Client: A proline in a loop between helices marks the site on my target, a DUF1858 domain-containing protein from Bacillota. My binder is a nanobody, numbered sequentially along its chain.

Target: MDQIIIASNTSVYELVNKYPQILEIMVDLGFKDIVKPGILQTMGKVMTLEKGAKMKKIAWEEIVNKFEAKGFSIV

Starting nanobody: QVQLQESGGGLVQPGGSLRLSCIASGRTSGLIAEGWFRQVPGKERTFVSGIVGLRDITYYVNSVKGRFTISRDRAKNTVYLQMNSLKPEDTAVYYCAAEDLKPAYLYWGQGTQVTVSS

A model of the two together, with the target as the first chain:
């Protein structure tokens, strides 16, 4: 089965807008602020997986592995 | 468009309980995040609790963890906030909020007053 390709520099807003299931993946990884109504359409437009991983000090490999397990390849 | 209507506020003694409800109507299928905020006069609205996703993943501000429980009934388009062990510092107007991304919009209810006083 082919995985869905997403770019590491796509905004979180765009990712969740296109693939709503990404919301739960990000919360499971520790990005819990996006549960707050309003955050995706404000901070989410300037946030990326790369920036978020650095800010939360989450290993990039952990991000990649979690997304791959859910059918997403990050490029 | 989405309309949100809160209910369940009131006056209660410290240690008491209230259950807030927020009924959503209109085009609700696109909502991606729902939750509760509260506002004390003269201050900004602050986040209280939220619920997202098909698994009903919940989140709470630290000051209410263990005392408040958010839940929802998707068949009734209703989000609940069960508030137990209420304290005077919980006194505020409570607002239901819901986020849509297509188009990007944050919907609010009119608010319901919660007053905790001895």
């Amino acid at each position: 089965m082919d995985q869905i390709i997403i770019a590491s520099n796509t905004s979180v807003y765009e990712l969740v807008n296109k693939y709503p299931q990404i919301l739960e993946i990000m919360v499971d990884l520790g990005f819990k602020d996006i549960v707050k109504p309003g955050i995706l359409q404000t901070m989410g437009k300037v946030m990326t997986l790369e920036k978020g991983a650095k800010m939360k000090k989450i290993a990039w490999e952990e991000i990649v592995n979690k997304f791959e397990a859910k059918g997403f390849s990050i490029v | 468009q989405v309309q949100l209507q809160e209910s369940g506020g009131g006056l209660v003694q410290p240690g008491g309980s209230l259950r807030l409800s927020c009924i959503a109507s209109g085009r609700t299928s696109g909502l991606i995040a729902e939750g509760w905020f509260r506002q004390v006069p003269g201050k900004e609205r602050t986040f209280v609790s939220g619920i997202v996703g098909l698994r009903d993943i919940t989140y709470y501000v630290n000051s209410v963890k263990g005392r408040f429980t958010i839940s929802r009934d998707r068949a009734k388009n209703t989000v609940y906030l069960q508030m137990n062990s209420l304290k005077p510092e919980d006194t505020a107007v409570y607002y239901c909020a819901a986020e849509d991304l297509k188009p990007a919009y944050l919907y609010w209810g009119q608010g319901t007053q919660v007053t905790v006083s001895s």

Consultant: That is the target's Pro37. Every structure and binding effect here is a computed prediction rather than a measurement. Each variant is compared with the template, the best design so far.

Client: The nanobody's Ala97, in CDR3, rests against that proline. Does A97E help or hurt?

Consultant: It is predicted to hurt badly, and no reliable binding pose emerges. Glutamate probably brings too much bulk and charge against the nonpolar ring.

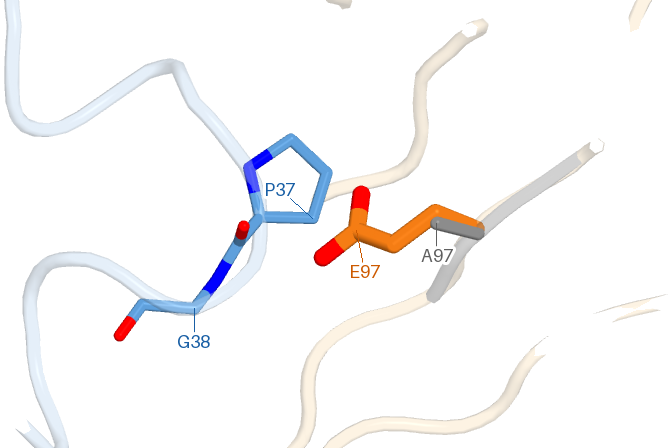
A97E overlaid on the template's pose near Pro37 and Gly38, with the old side chain gray, the new one orange and target residues blue. These views use one predicted model apiece and draw its polar contacts as dashes; some don't hold up in repeat predictions, and the text doesn't count them.

Client: Leu101 in CDR3 contacts the target's Tyr13, Val16, Asn17 and Leu40, and its backbone hydrogen-bonds to Tyr13. Does L101V hold the target more firmly?

Consultant: No, far less firmly in the prediction, which leaves the pose uncertain. Shorter valine may fill this largely hydrophobic patch less well.

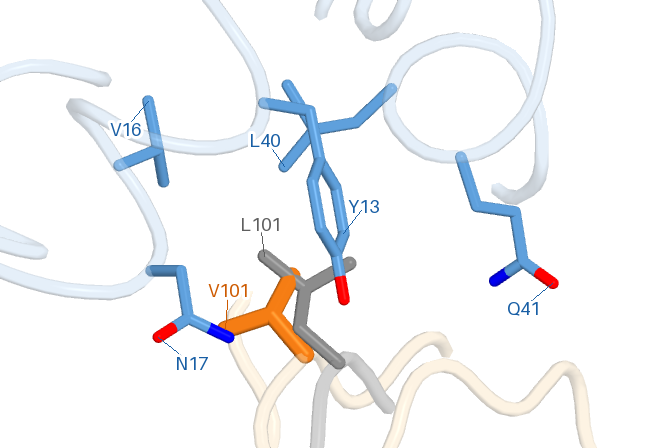
L101V beside target Tyr13, Val16, Asn17 and Leu40.

Client: Gly50 in CDR2 just grazes the target's Val35. Will G50M let the nanobody engage more strongly?

Consultant: No, much less strongly, as modelled, with no dependable pose. There may be no room for a long side chain here.

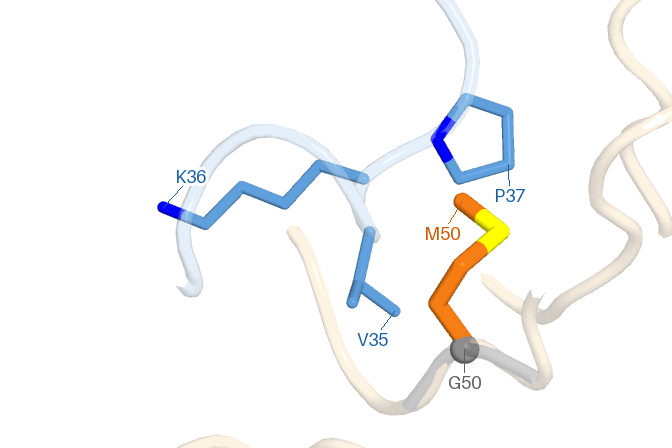
G50M overlaid on the template's pose near target Val35, Lys36 and Pro37.

Client: Glu34 in CDR1 brushes the target's Pro37. In CDR2, Ile57 meets its Glu24 and Val27, and Tyr59 its Lys32 and Val35. Comment on E34A, I57T and Y59R together.

Consultant: They strongly disfavor predicted binding, and the pose is unresolved. Threonine offers less nonpolar surface, and arginine could repel the target's Lys32, but no single mutation can be blamed.

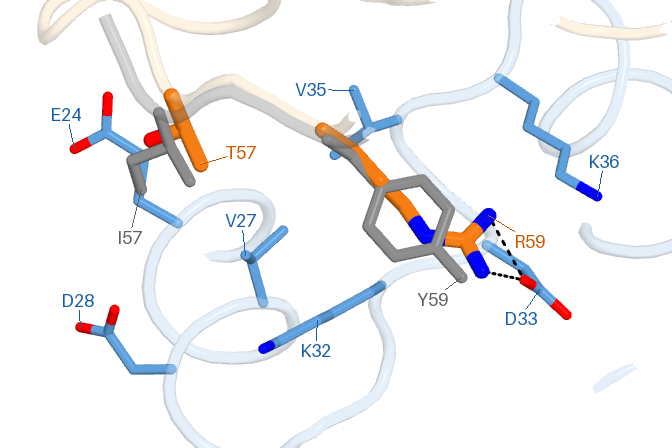
Y59R and I57T near target Glu24, Val27, Lys32 and Val35.

Client: Leu54 in CDR2 hydrogen-bonds through its backbone to the target's Glu24, and Ala104 in CDR3 touches its Tyr13 and Gln41. Do L54H and A104T, with I57Q at the Glu24 and Val27 contact, help or hurt?

Consultant: They hurt greatly in the model, which finds no convincing pose. All three add polarity, possibly weakening nonpolar packing, though their effects cannot be separated.

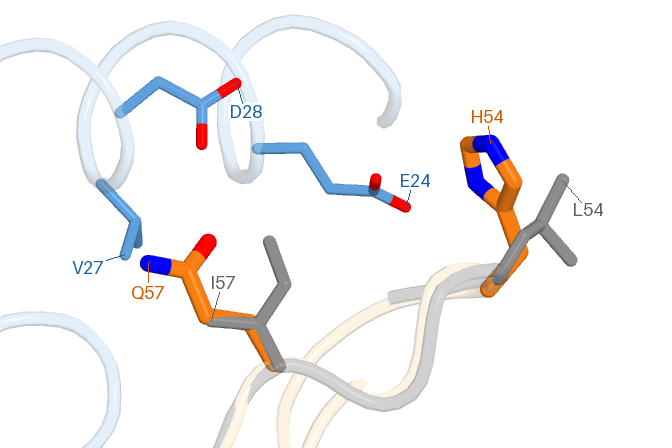
I57Q and L54H overlaid on the template's pose near target Glu24, Val27 and Asp28.

Client: Leu106 in CDR3 lies against the target's Pro37 and Gly38. I'm curious whether L106Y gives a firmer hold.

Consultant: No, the expected hold is far weaker, with no trustworthy pose. An aromatic ring may fit this loop poorly.

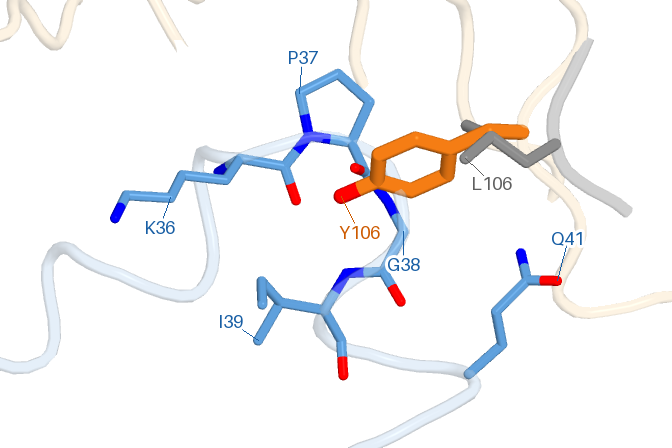
L106Y overlaid on the template's pose near target Pro37, Gly38 and Gln41.

Client: Asp100 and Tyr105 in CDR3 both make backbone hydrogen bonds to the target's Gln41. Will D100R and Y105F, with I57M beside its Glu24 and Val27, strengthen engagement?

Consultant: Yes, predicted engagement is stronger, and this variant becomes the template. All three positions keep their contacts, and the nanobody's Arg55 gains a backbone hydrogen bond to the target's Glu24. Flexible methionine may settle better on the helix, and backbone bonds can survive a change of side chain, but the credit belongs to the set.

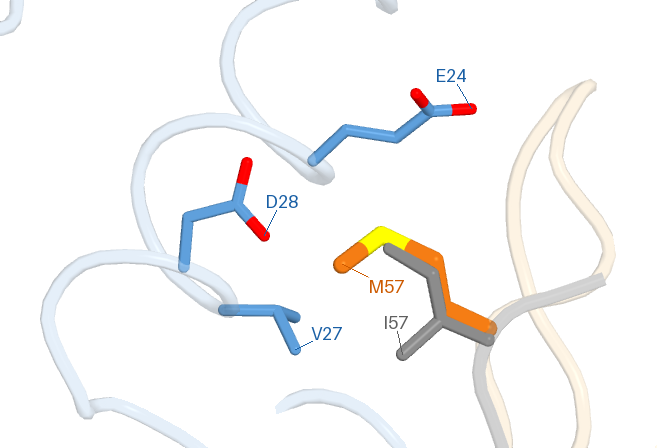
I57M beside target Glu24, Val27 and Asp28.

Client: Gly53 in CDR2 only skims the target's Glu24. Comment on whether G53K favors binding.

Consultant: It heavily disfavors computed binding. Lysine finds no stable partner. The nanobody's Leu54 gains contact with the target's Glu24, but in CDR1, Ile32 loses the target's Val16 and Leu23, and Ala33 loses Pro37. A side chain here may shift the binding loops.

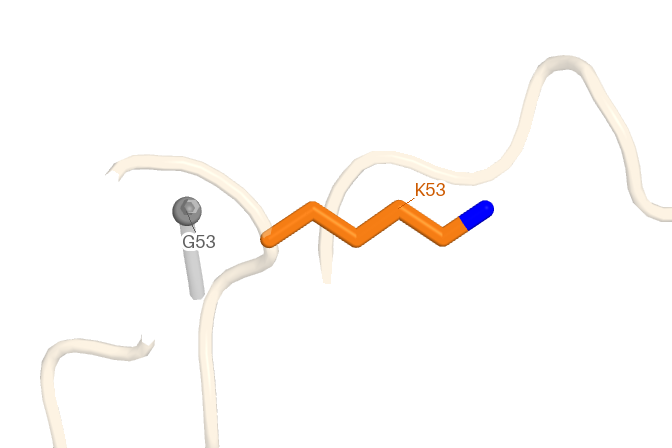
G53K, with the template overlaid on the variant's pose.

Client: Glu99 in CDR3 touches the target's Pro37, Gly38 and Gln41, hydrogen-bonding to the backbone of the last two and to Gln41's side chain. Does E99K help or hurt?

Consultant: It hurts severely in the prediction, and no pose is credible. Lysine cannot accept hydrogen bonds as a carboxylate does, which likely dismantles that network.

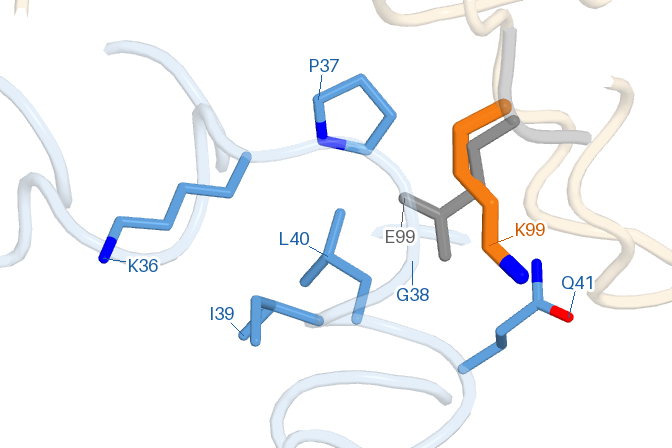
E99K overlaid on the template's pose near target Pro37, Gly38 and Gln41.

Client: Back at Gly53, on the fringe of the target's Glu24, does G53I leave the target more firmly bound?

Consultant: No, much less firmly, as modelled. Isoleucine makes no lasting contact. The nanobody's Ile32 loses the target's Val16, Ala33 loses Pro37, and Leu54 loses its bond to Glu24. Charged and hydrophobic replacements both fare badly, suggesting that glycine's small size or backbone freedom matters.

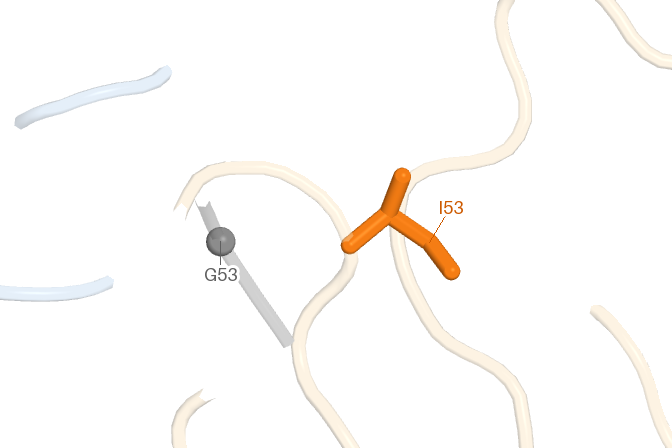
G53I, with the template overlaid on the variant's pose.

Client: Arg55 in CDR2 forms salt bridges with the target's Glu24 and Asp28, besides its backbone bond. Will R55K strengthen engagement, alongside A97M at the Pro37 contact and F105M at the Gln41 bond?

Consultant: No, predicted engagement drops sharply, leaving no reliable pose. Lysine may bridge two acids less well, and methionine may crowd the proline, but neither effect is isolated.

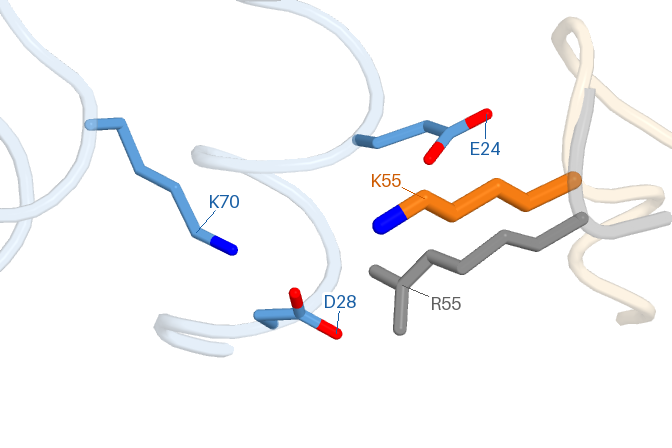
R55K overlaid on the template's pose near target Glu24 and Asp28.

Client: Comment on L106Q, replacing the leucine against the target's Pro37 and Gly38.

Consultant: It greatly disfavors modelled binding, and the pose is in doubt. Taken with tyrosine, this suggests that both leucine's shape and its nonpolar character suit the loop.

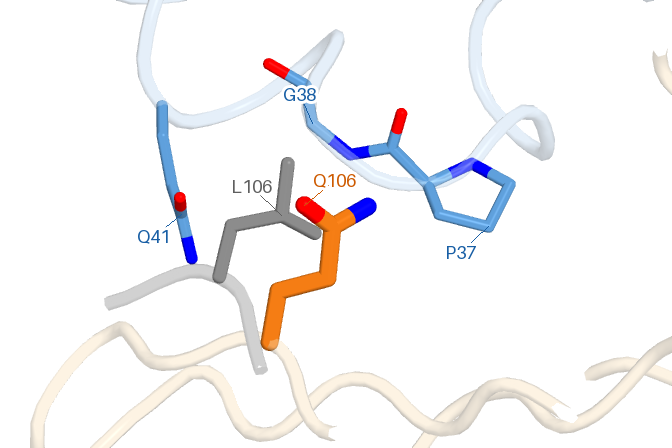
L106Q beside target Pro37, Gly38 and Gln41.

Client: Ala33 touches the target's Pro37, Val52 in CDR2 its Leu23 and Val35, and Tyr59 its Lys32 and Val35. Do A33T, V52L and Y59F help or hurt?

Consultant: They are predicted to hurt. Thr33 keeps the target's Pro37, Leu52 adds its Val27, and Phe59 trades its Lys32 for Val27. These contacts do not clearly explain the decline.

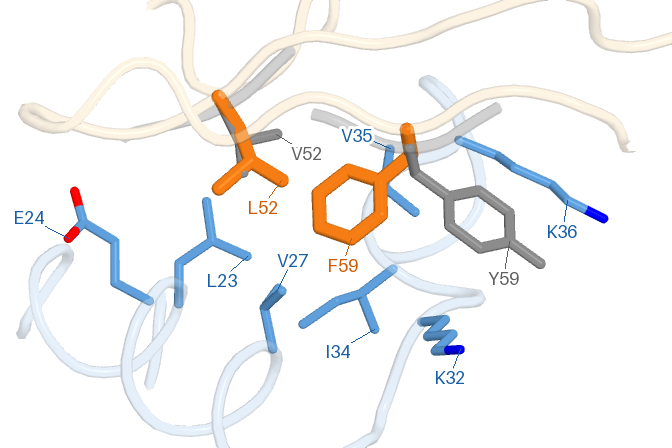
V52L and Y59F near target Leu23, Val27, Lys32 and Val35.

Client: Leu54 bonds to the target's Glu24, Ala104 now touches its Gln41, and Leu106 its Pro37 and Gly38. Do L54Y, A104L and L106T make a firmer complex?

Consultant: No, the computed complex is far weaker, with no settled pose. Losing Leu106 fits the earlier results, though added bulk at 54 or 104 could contribute.

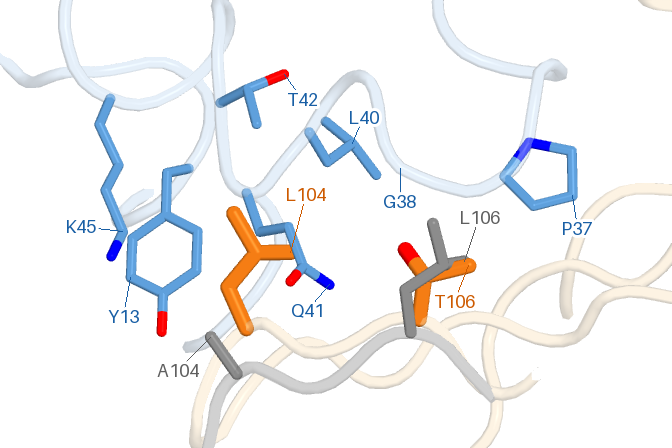
A104L and L106T overlaid on the template's pose near target Pro37, Gly38 and Gln41.

Client: Will A33V, V52L and L101V together engage more strongly? The old residues meet the target at Pro37, at Leu23 and Val35, and at the Tyr13 patch, respectively.

Consultant: No, less strongly in the prediction. Val33 adds the target's Val35, Leu52 its Val27, Tyr59 its Lys36 and Glu99 its Leu40. Val101 keeps its backbone bond, but both it and Ile32 lose the target's Val16. That fits valine being too short, although a pose survives here and the mutations share the outcome.

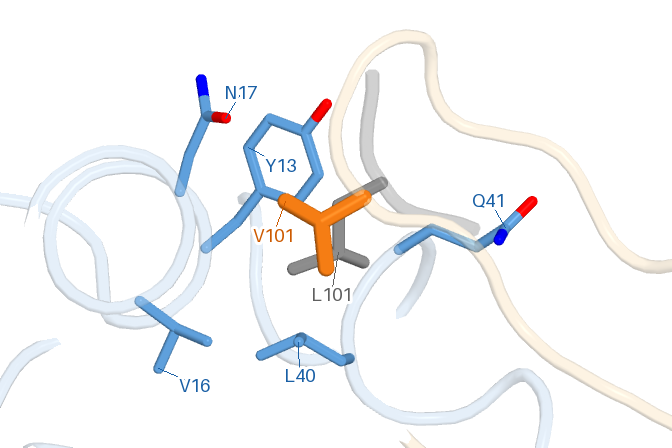
L101V beside target Tyr13, Val16, Asn17 and Leu40.

Client: Comment on Y59H alone, where tyrosine lies against the target's Lys32 and Val35.

Consultant: It favors predicted binding and becomes the template. His59 keeps both contacts and adds the target's Lys36, while the nanobody's Met57 reaches its Asp28. A smaller polar ring may nestle better along this edge.

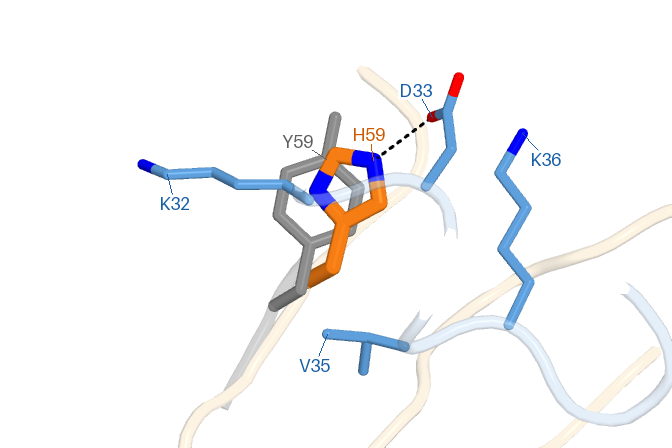
Y59H beside target Lys32, Val35 and Lys36.

Client: Which design is best overall, and what does this target want?

Consultant: The one carrying I57M, Y59H, D100R and Y105F. Its predicted binding is far better than the starting nanobody's, with a confidently modelled interface.

Best design: QVQLQESGGGLVQPGGSLRLSCIASGRTSGLIAEGWFRQVPGKERTFVSGIVGLRDMTHYVNSVKGRFTISRDRAKNTVYLQMNSLKPEDTAVYYCAAERLKPAFLYWGQGTQVTVSS

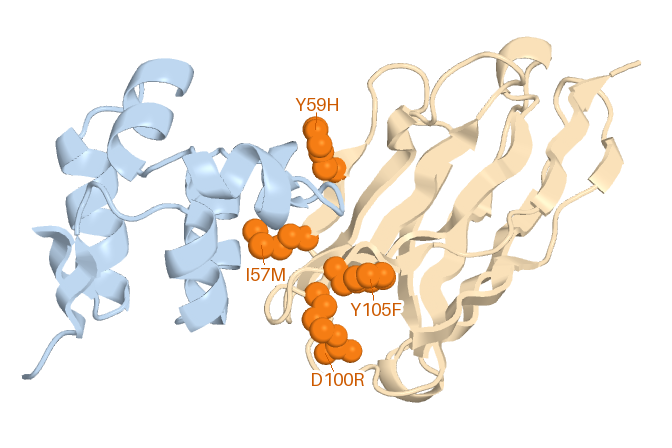
The final complex, with the target pale blue, the nanobody pale orange and side chains that differ from the start as orange spheres.

Consultant: At the target's Pro37 and Gly38 loop, the predictions favor nonpolar cover from small Ala33 and Ala97, framework Phe37 and Leu106. Glu99 supplies hydrogen bonds to that loop and the target's Gln41, which also bonds to the CDR3 backbone. Leu101 suits the patch around the target's Tyr13, Val16 and Leu40.

In CDR2, they favor Val52 against the target's Leu23 and Val35, Arg55 across its Glu24 and Asp28, Met57 over its Val27, and histidine at 59 beside its lysines. Support for Ala33, Val52, Arg55 and Met57 comes only from contacts and combined mutations, and Phe37 is never varied.

They disfavor bulky replacements for the nanobody's Gly50 and Gly53, glutamate at 97, charge reversal at 99, shortening Leu101, and polar or aromatic substitutes for Leu106.